# Fitting a minibinder to a phage head-tail adaptor

A phenylalanine lay at the centre of this site on a Streptomyces phage head-tail adaptor, its ring presented by a strand. Around it were two arginines, a histidine and the leucines of the target's N-terminus. The structures and binding effects described here came from computer models, and none should be taken as a laboratory result.

The target sequence: MLLLPTDDVTILTRPEATRDRQNNRVVDWSDAERTTYRARVQFLSSTETEQQGDQVITDLEVFLPPEAVVTAVDQAEVDGVTYRVHGKPQVQRGAGPIAQLDHMRIVLREVTG

The starting 94-residue binder: SNEEYKKEAEEIIKKASPEQQRLLQAILRKARKRGISQAIEIKKILLENFKEIKEPWEFGVMVDDLKGLKGLSPEAKKLIEEAAKEYVKAQANQ

In the starting model, the binder's helix 4 lay across target Phe63 and His103, helix 3 met the target's N-terminus, and helix 5 reached target Ile98 and Leu101. Each step altered the running best and was compared with it. All substitutions were in the binder.

## The Phe63 patch and its polar rim

The first step combined Glu52Asp, Trp57Arg and Leu69Val, and was predicted to be very harmful. The variant could not be placed reliably on the target. Trp57, in helix 4, had lain against target Arg40, Phe63, Leu64, Pro65, Pro66 and His103. Arginine probably replaced that broad ring poorly and brought a positive charge near Arg40. However, shortening Glu52 in helix 3 and Leu69 in a loop could also have cost contact with the target's N-terminus.

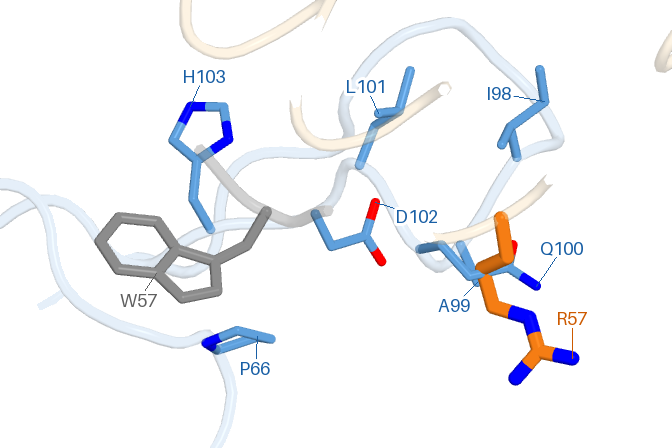
Trp57Arg, with the variant laid onto the earlier pose, showing the old side chain in gray, the new one in orange and target residues, including Pro66, Gln100 and His103, in blue. In every panel, a dashed line is a polar contact in that particular model; some don't hold up in repeat predictions, and the text doesn't count them.

Glu48Tyr, Gly60Phe and Lys85Ile were together expected to hurt badly. Again no dependable binding mode emerged. Glu48, in helix 3, had hydrogen-bonded to the backbone of target Met1 and Leu2, while Lys85, in helix 5, had touched target Ala95 and Ile98. Gly60, in helix 4, had just grazed target Leu101 and His103, and may have offered too little room for a ring.

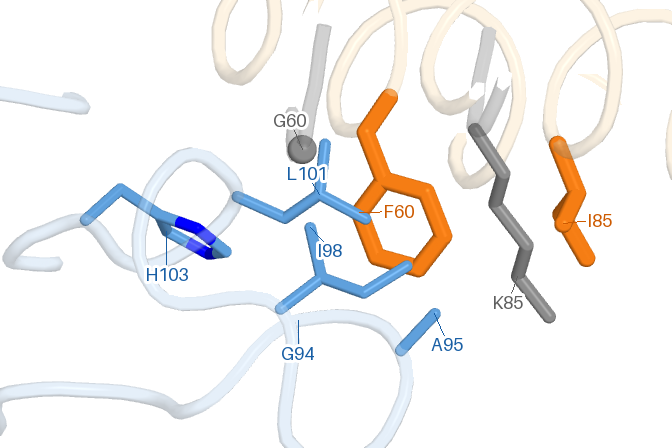
Gly60Phe and Lys85Ile near target Ala95, Ile98, Leu101 and His103.

With Gly35Ala, Lys54Glu, Asp65Lys and Ala76Gly, predicted affinity was higher. Lys54, in the loop before helix 4, had put a positive charge beside target Arg38, and glutamate turned that pairing into a salt bridge. Asp65, in helix 4, had hardly reached the target. The longer lysine formed a salt bridge with target Glu61, hydrogen-bonded to Gln42 and rested against Phe63.

Positions 35 and 76, in helices 3 and 5, made no lasting contact, so the charge reversals were the likeliest cause, although neither was tested alone. Binder Phe59 also gained contact with target Leu101, while Trp57 lost a backbone hydrogen bond to target Gln100. All four substitutions entered the running best.

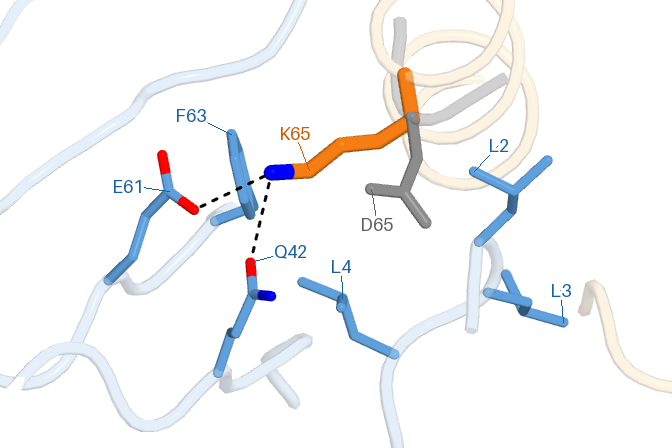
Asp65Lys with target Gln42, Glu61 and Phe63.

The variant carrying Glu58Tyr, Asp64Gly, Ala84Gly and Tyr87Asp was expected to be a much weaker binder. Its position on the target was uncertain. In helix 4, Glu58 had formed a salt bridge with target Arg40, and Asp64 a hydrogen bond with His103. In helix 5, Tyr87 had covered target Leu101. Besides removing those side chains, the step introduced two glycines, which tend to destabilize helices.

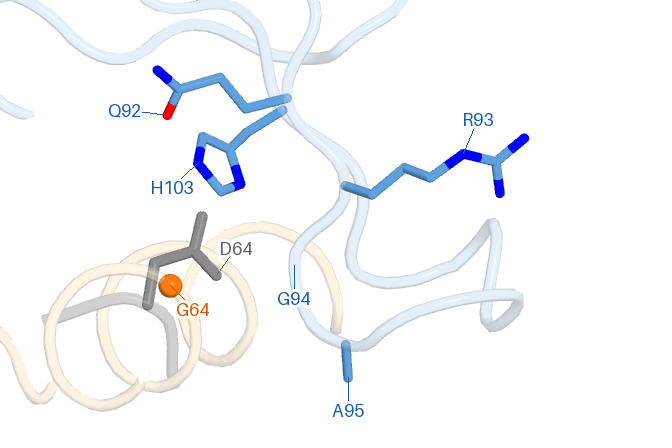
Asp64Gly near target Gln92, Gly94 and His103.

Predicted affinity was lower with Pro56Ala, Asp64Gln, Lys65Tyr and Lys85Glu. Ala56, in helix 4, still touched target Gln100, Gln64 kept the hydrogen bond to His103, and position 85 remained at the fringe of Ile98. Tyr65, however, leaned on target Leu3 and gave up the lysine's links to Gln42, Glu61 and Phe63. That exchange was the most plausible cost, and the running best stood.

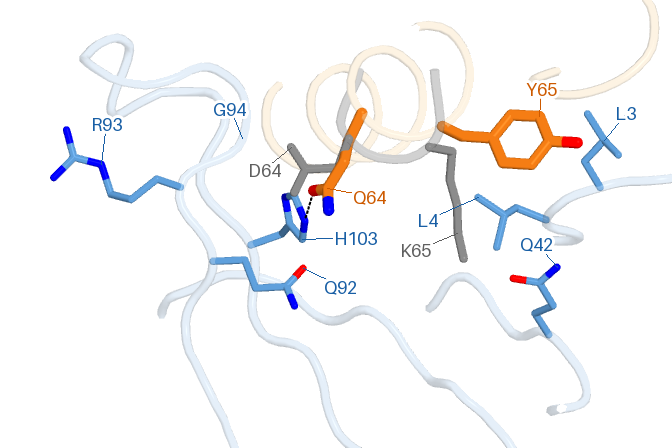
Asp64Gln and Lys65Tyr near target Leu3, Gln42 and His103.

## Helix 3 and the edges of the interface

Glu41Leu and Lys43Met were predicted to be helpful as a pair. Neither helix 3 position engaged the target before or after. Nearby, binder Asn49 gained a hydrogen bond to the backbone of target Leu2, while Pro56 and Asp64 lost some packing. The nonpolar side chains may have subtly repositioned the helix, but the contacts gave no direct explanation. Both were carried forward.

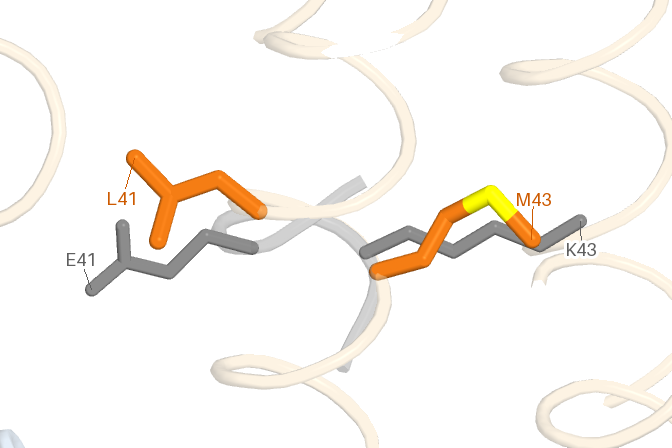
Glu41Leu and Lys43Met, with no target residue close enough to be drawn.

The next step brought Glu54Asp, Phe59Tyr, Lys67Glu and Ala84Leu, a set expected to hurt. Asp54 retained the salt bridge to target Arg38. In helix 4, Glu67 lost a faint contact with target Ala95, and Tyr59 only brushed Leu101, where phenylalanine had sat snugly. Leu84, in helix 5, now reached target Leu101, but binder Tyr87 and Val88 lost contact with it. One new hydrophobic contact seemed to have come at the expense of existing ones, and the set was dropped.

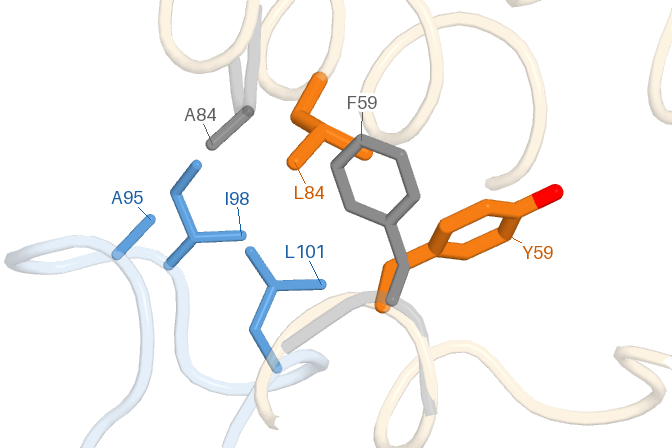
Ala84Leu and Phe59Tyr near target Ala95, Ile98 and Leu101.

Tyr5His, Arg34Glu and Met62Leu gave a design expected to be a stronger binder. Positions 5 and 34, in helices 1 and 3, stayed out of contact. In helix 4, Met62 had skimmed target Leu2 and Leu3, and leucine skimmed only Leu3. The contacts did not account for the gain, and this variant became the running best.

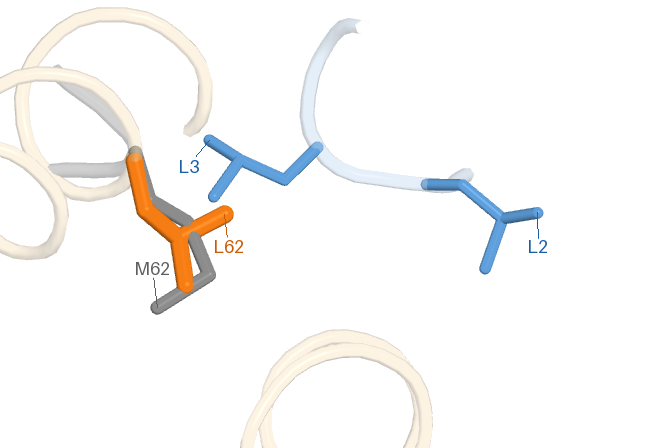
Met62Leu beside target Leu2 and Leu3.

## Helix 4 against Leu3, Arg40 and Phe63

Predicted affinity was far lower after Ile45Val, Val61Tyr and Leu62Val. Val61, in the middle of helix 4, had nestled among target Leu3, Phe63 and His103. Tyrosine kept Phe63, reached Arg40 and hydrogen-bonded to Gln42, but left Leu3 and His103. Val45, in helix 3, and Val62 made closer contact with target Met1 and Leu3, respectively. These gains did not rescue the variant, perhaps because the ring was too large for the space valine had filled.

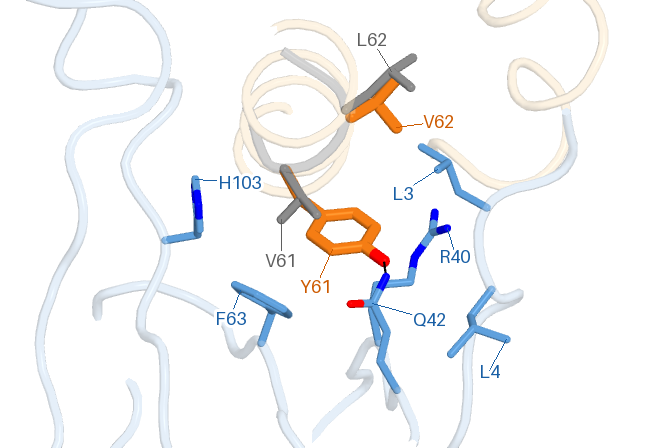
Val61Tyr and Leu62Val among target Leu3, Arg40, Gln42, Phe63 and His103.

Asn49Trp, Trp57Asn, Glu58Tyr and Ala84Ile were predicted to do great harm. The modelling settled on no trustworthy complex. Asn49, in helix 3, had hydrogen-bonded to the backbone of target Met1 and Leu3, a job suited to its small amide. That amide disappeared along with the broad ring of Trp57 and the charge that paired Glu58 with target Arg40, so no single loss could be blamed.

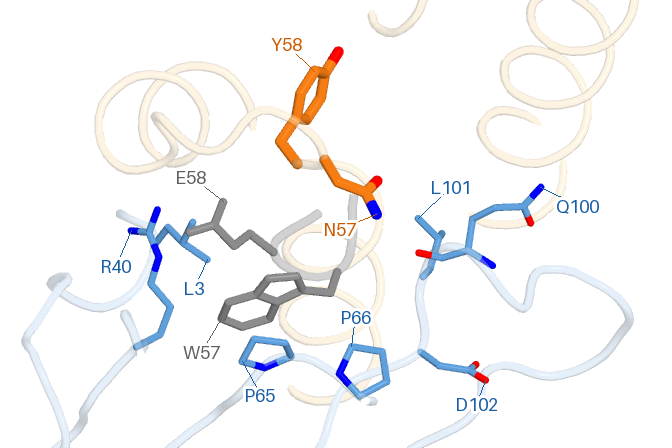
Trp57Asn and Glu58Tyr, with the variant laid onto the earlier pose, near target Arg40, Pro65 and Pro66.

Val61Ile with Val88Pro was expected to give a weaker binder. Isoleucine preserved the contacts with target Leu3, Phe63 and His103 and added Arg40, although binder Lys65 came away from Phe63. Pro88, in helix 5, touched target Gln100 in place of the valine's Ile98 and Leu101. Proline lacks the backbone hydrogen that a helix needs and may have distorted this one, but isoleucine's share remained unknown. Neither was kept.

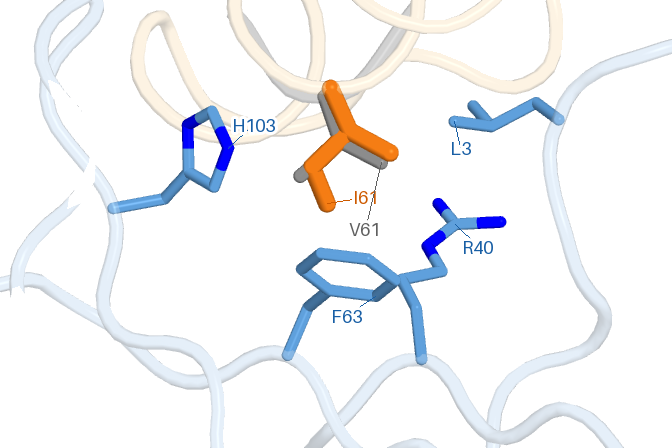
Val61Ile with target Leu3, Arg40, Phe63 and His103.

The combination of Glu52Leu, Glu58Asn and Ala84Glu was predicted to be strongly harmful. Leu52 lay against target Arg40 but lost the backbone hydrogen bond to it, and Asn58 offered a neutral hydrogen bond in place of a salt bridge. Glu84 met target Ala95. The bridge from binder Glu54 to target Arg38 also vanished, suggesting that the two arginines needed acidic partners and that mere contact was insufficient.

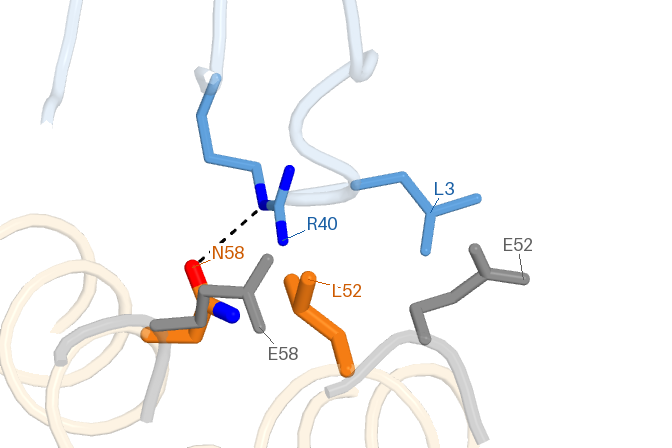
Glu52Leu and Glu58Asn near target Leu3 and Arg40.

Asn49Ala, Glu54Asp, Glu58Arg and Lys65Arg left predicted affinity much lower. Asp54 and Arg65 kept their charges and reproduced their predecessors' contacts. Ala49, though, lost hold of the target's N-terminus, and Arg58 turned from the like-charged Arg40 toward target Leu4, Pro5 and Thr6. Binder Glu52 and Trp57 also parted from Arg40. Positions 49 and 58 were therefore the likelier sources of harm.

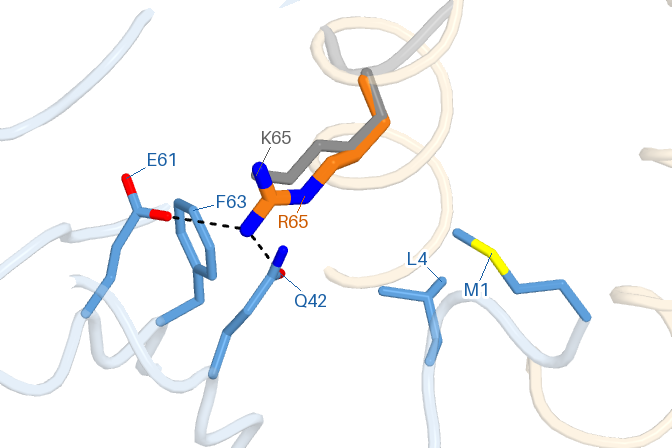
Lys65Arg with target Gln42, Glu61 and Phe63.

## From the target's N-terminus to Leu101

Asn49Tyr, Trp57Leu and Asp64Thr were expected to hurt severely. No convincing placement was found. Leucine kept position 57 hydrophobic but was probably too small to span the surface from target Arg40 to Pro66. The side chains that had hydrogen-bonded to the target's N-terminal backbone and His103 were replaced too, so this was not a clean test of size.

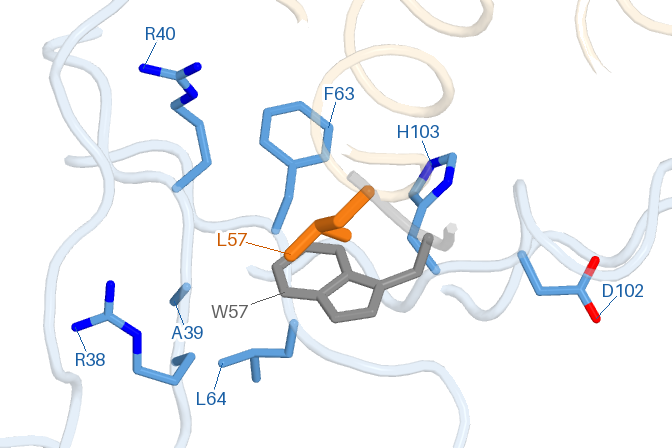
Trp57Leu near target Arg40, Phe63, Leu64 and His103.

Phe59Val plus Ala84Phe produced a design expected to be a far weaker binder. Val59 still touched target Leu101. Ala84 had sat lightly against target Ile98 and Leu101, whereas phenylalanine found no stable partner. Binder Tyr87 lost Leu101, and Val61 shifted from target Leu3 to Leu4. Moving bulk from helix 4 to helix 5 may have changed how the pair sat on the target.

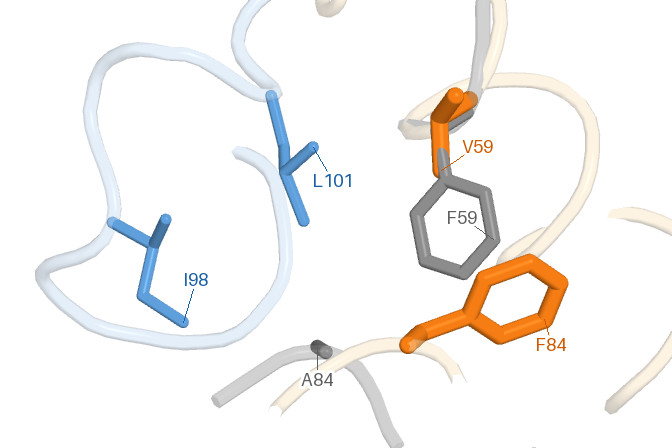
Phe59Val and Ala84Phe near target Ile98 and Leu101.

For Ile45Arg, Asn49Val, Glu58Gln and Leu66Tyr, predicted affinity was sharply lower. Arg45 remained marginal to target Met1, while Tyr66, in helix 4, pressed more closely against it. Val49 touched target Leu3 but could not supply the amide's hydrogen bonds. Gln58 hydrogen-bonded to target Arg40, with glutamate's shape but without its charge. Extra packing apparently did not repay these polar losses.

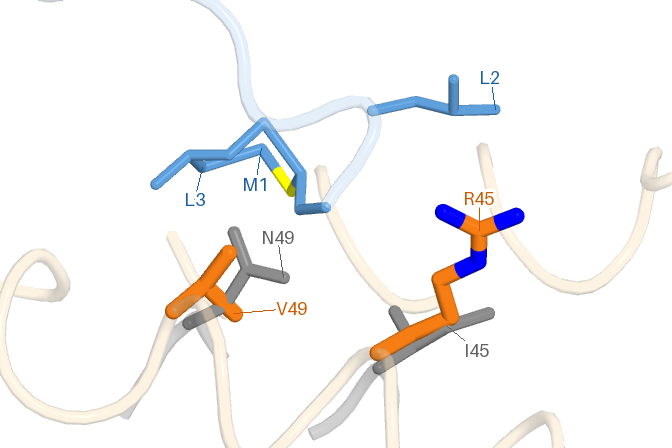
Asn49Val and Ile45Arg beside target Met1, Leu2 and Leu3.

Another step joined Asn49Leu, Glu58Leu and Lys65Asp, and was predicted to be highly harmful. Leu49 touched target Leu3 without hydrogen bonding, and Leu58 left Arg40 for Thr6. Asp65 took up a salt bridge with target Arg40 but abandoned Gln42, Glu61 and Phe63. Binder Glu52 and Trp57 lost Arg40, so supplying an acid from another position did not restore the arrangement.

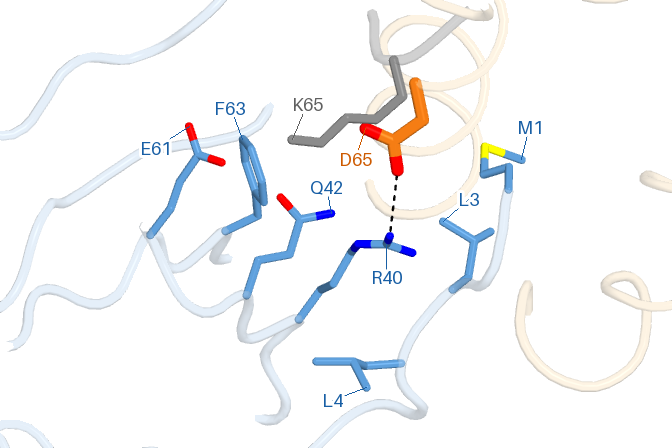
Lys65Asp near target Arg40, Gln42, Glu61 and Phe63.

Trp57Glu, Gly60Tyr, Val61Leu and Leu66Val, all in helix 4, were expected to hurt greatly. The model could not locate this binder with any certainty. Glutamate put a charge where tryptophan had covered a largely nonpolar patch, and the larger residues at 60 and 61 may have crowded target His103. Leu66 had made only glancing contact with target Met1.

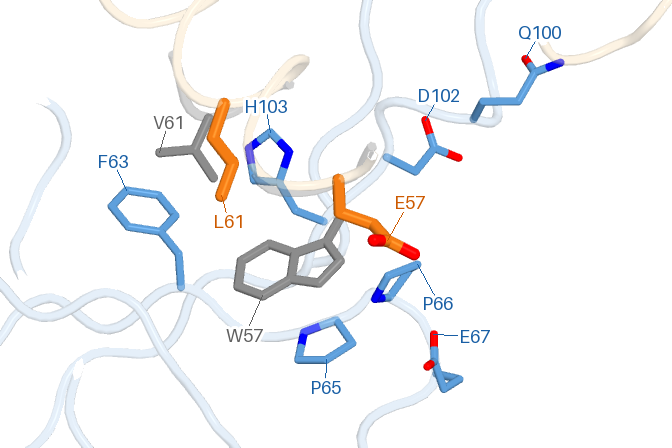
Trp57Glu and Val61Leu, with the variant laid onto the earlier pose, near target Phe63, Pro66 and His103.

Predicted affinity was also much lower with Gly60Ser, Leu62Asn and Ala84Arg. Each new side chain found a target partner: Leu101, Leu3 and Ala95, respectively. Yet binder Trp57 lost target Pro66, Phe59 lost Leu101, and Val61 lost Leu3. Polar groups set against nonpolar surface may have displaced the established hydrophobic contacts.

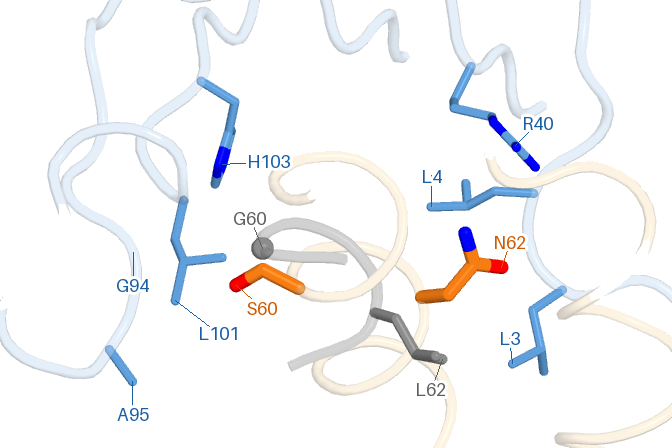
Gly60Ser and Leu62Asn near target Leu3, Leu101 and His103.

## The interface as a whole

The best design overall came from the eighth step and carried Tyr5His, Arg34Glu, Gly35Ala, Glu41Leu, Lys43Met, Lys54Glu, Met62Leu, Asp65Lys and Ala76Gly. It was expected to be a far stronger binder than the starting design, and its interface was modelled with confidence.

Its sequence: SNEEHKKEAEEIIKKASPEQQRLLQAILRKARKEAISQAILIMKILLENFKEIEEPWEFGVLVDKLKGLKGLSPEGKKLIEEAAKEYVKAQANQ

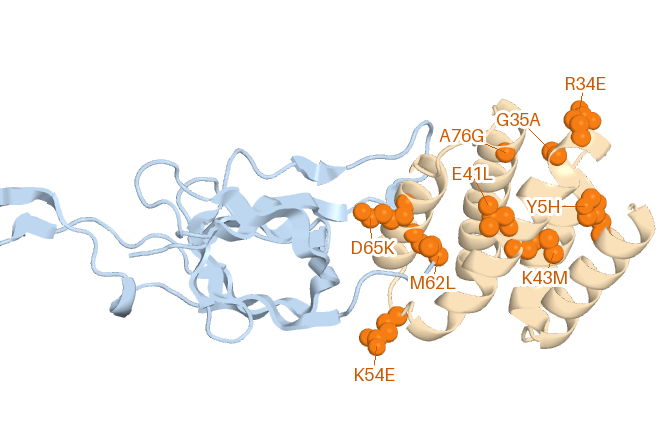
The whole final complex, with the target in pale blue, the binder in pale orange and the side chains that differ from the start as orange spheres.

Because substitutions always came in groups, the preferences at individual positions remained inferences. At the centre, the predictions favored a broad aromatic ring at binder position 57, spanning target Arg40, Phe63 and Pro66, and a compact valine at 61, between target Leu3, Phe63 and His103. Binder Phe59, Tyr87 and Val88 supplied nonpolar cover for target Leu101.

Around that core, they favored matched polar partners. Acids at 54 and 58 faced target Arg38 and Arg40, and a long basic side chain at 65 reached target Glu61 and Gln42. Asn49 hydrogen-bonded to the target's N-terminal backbone, the backbone of Glu52 to Arg40, and Asp64 to His103.

The predictions argued against replacing Trp57 or Asn49, removing the negative charge at 58, enlarging Gly60 or Ala84, and placing proline at 88. New contacts were generally a poor trade when they came with the loss of these pairings or of the fit between binder Val61 and target Leu3.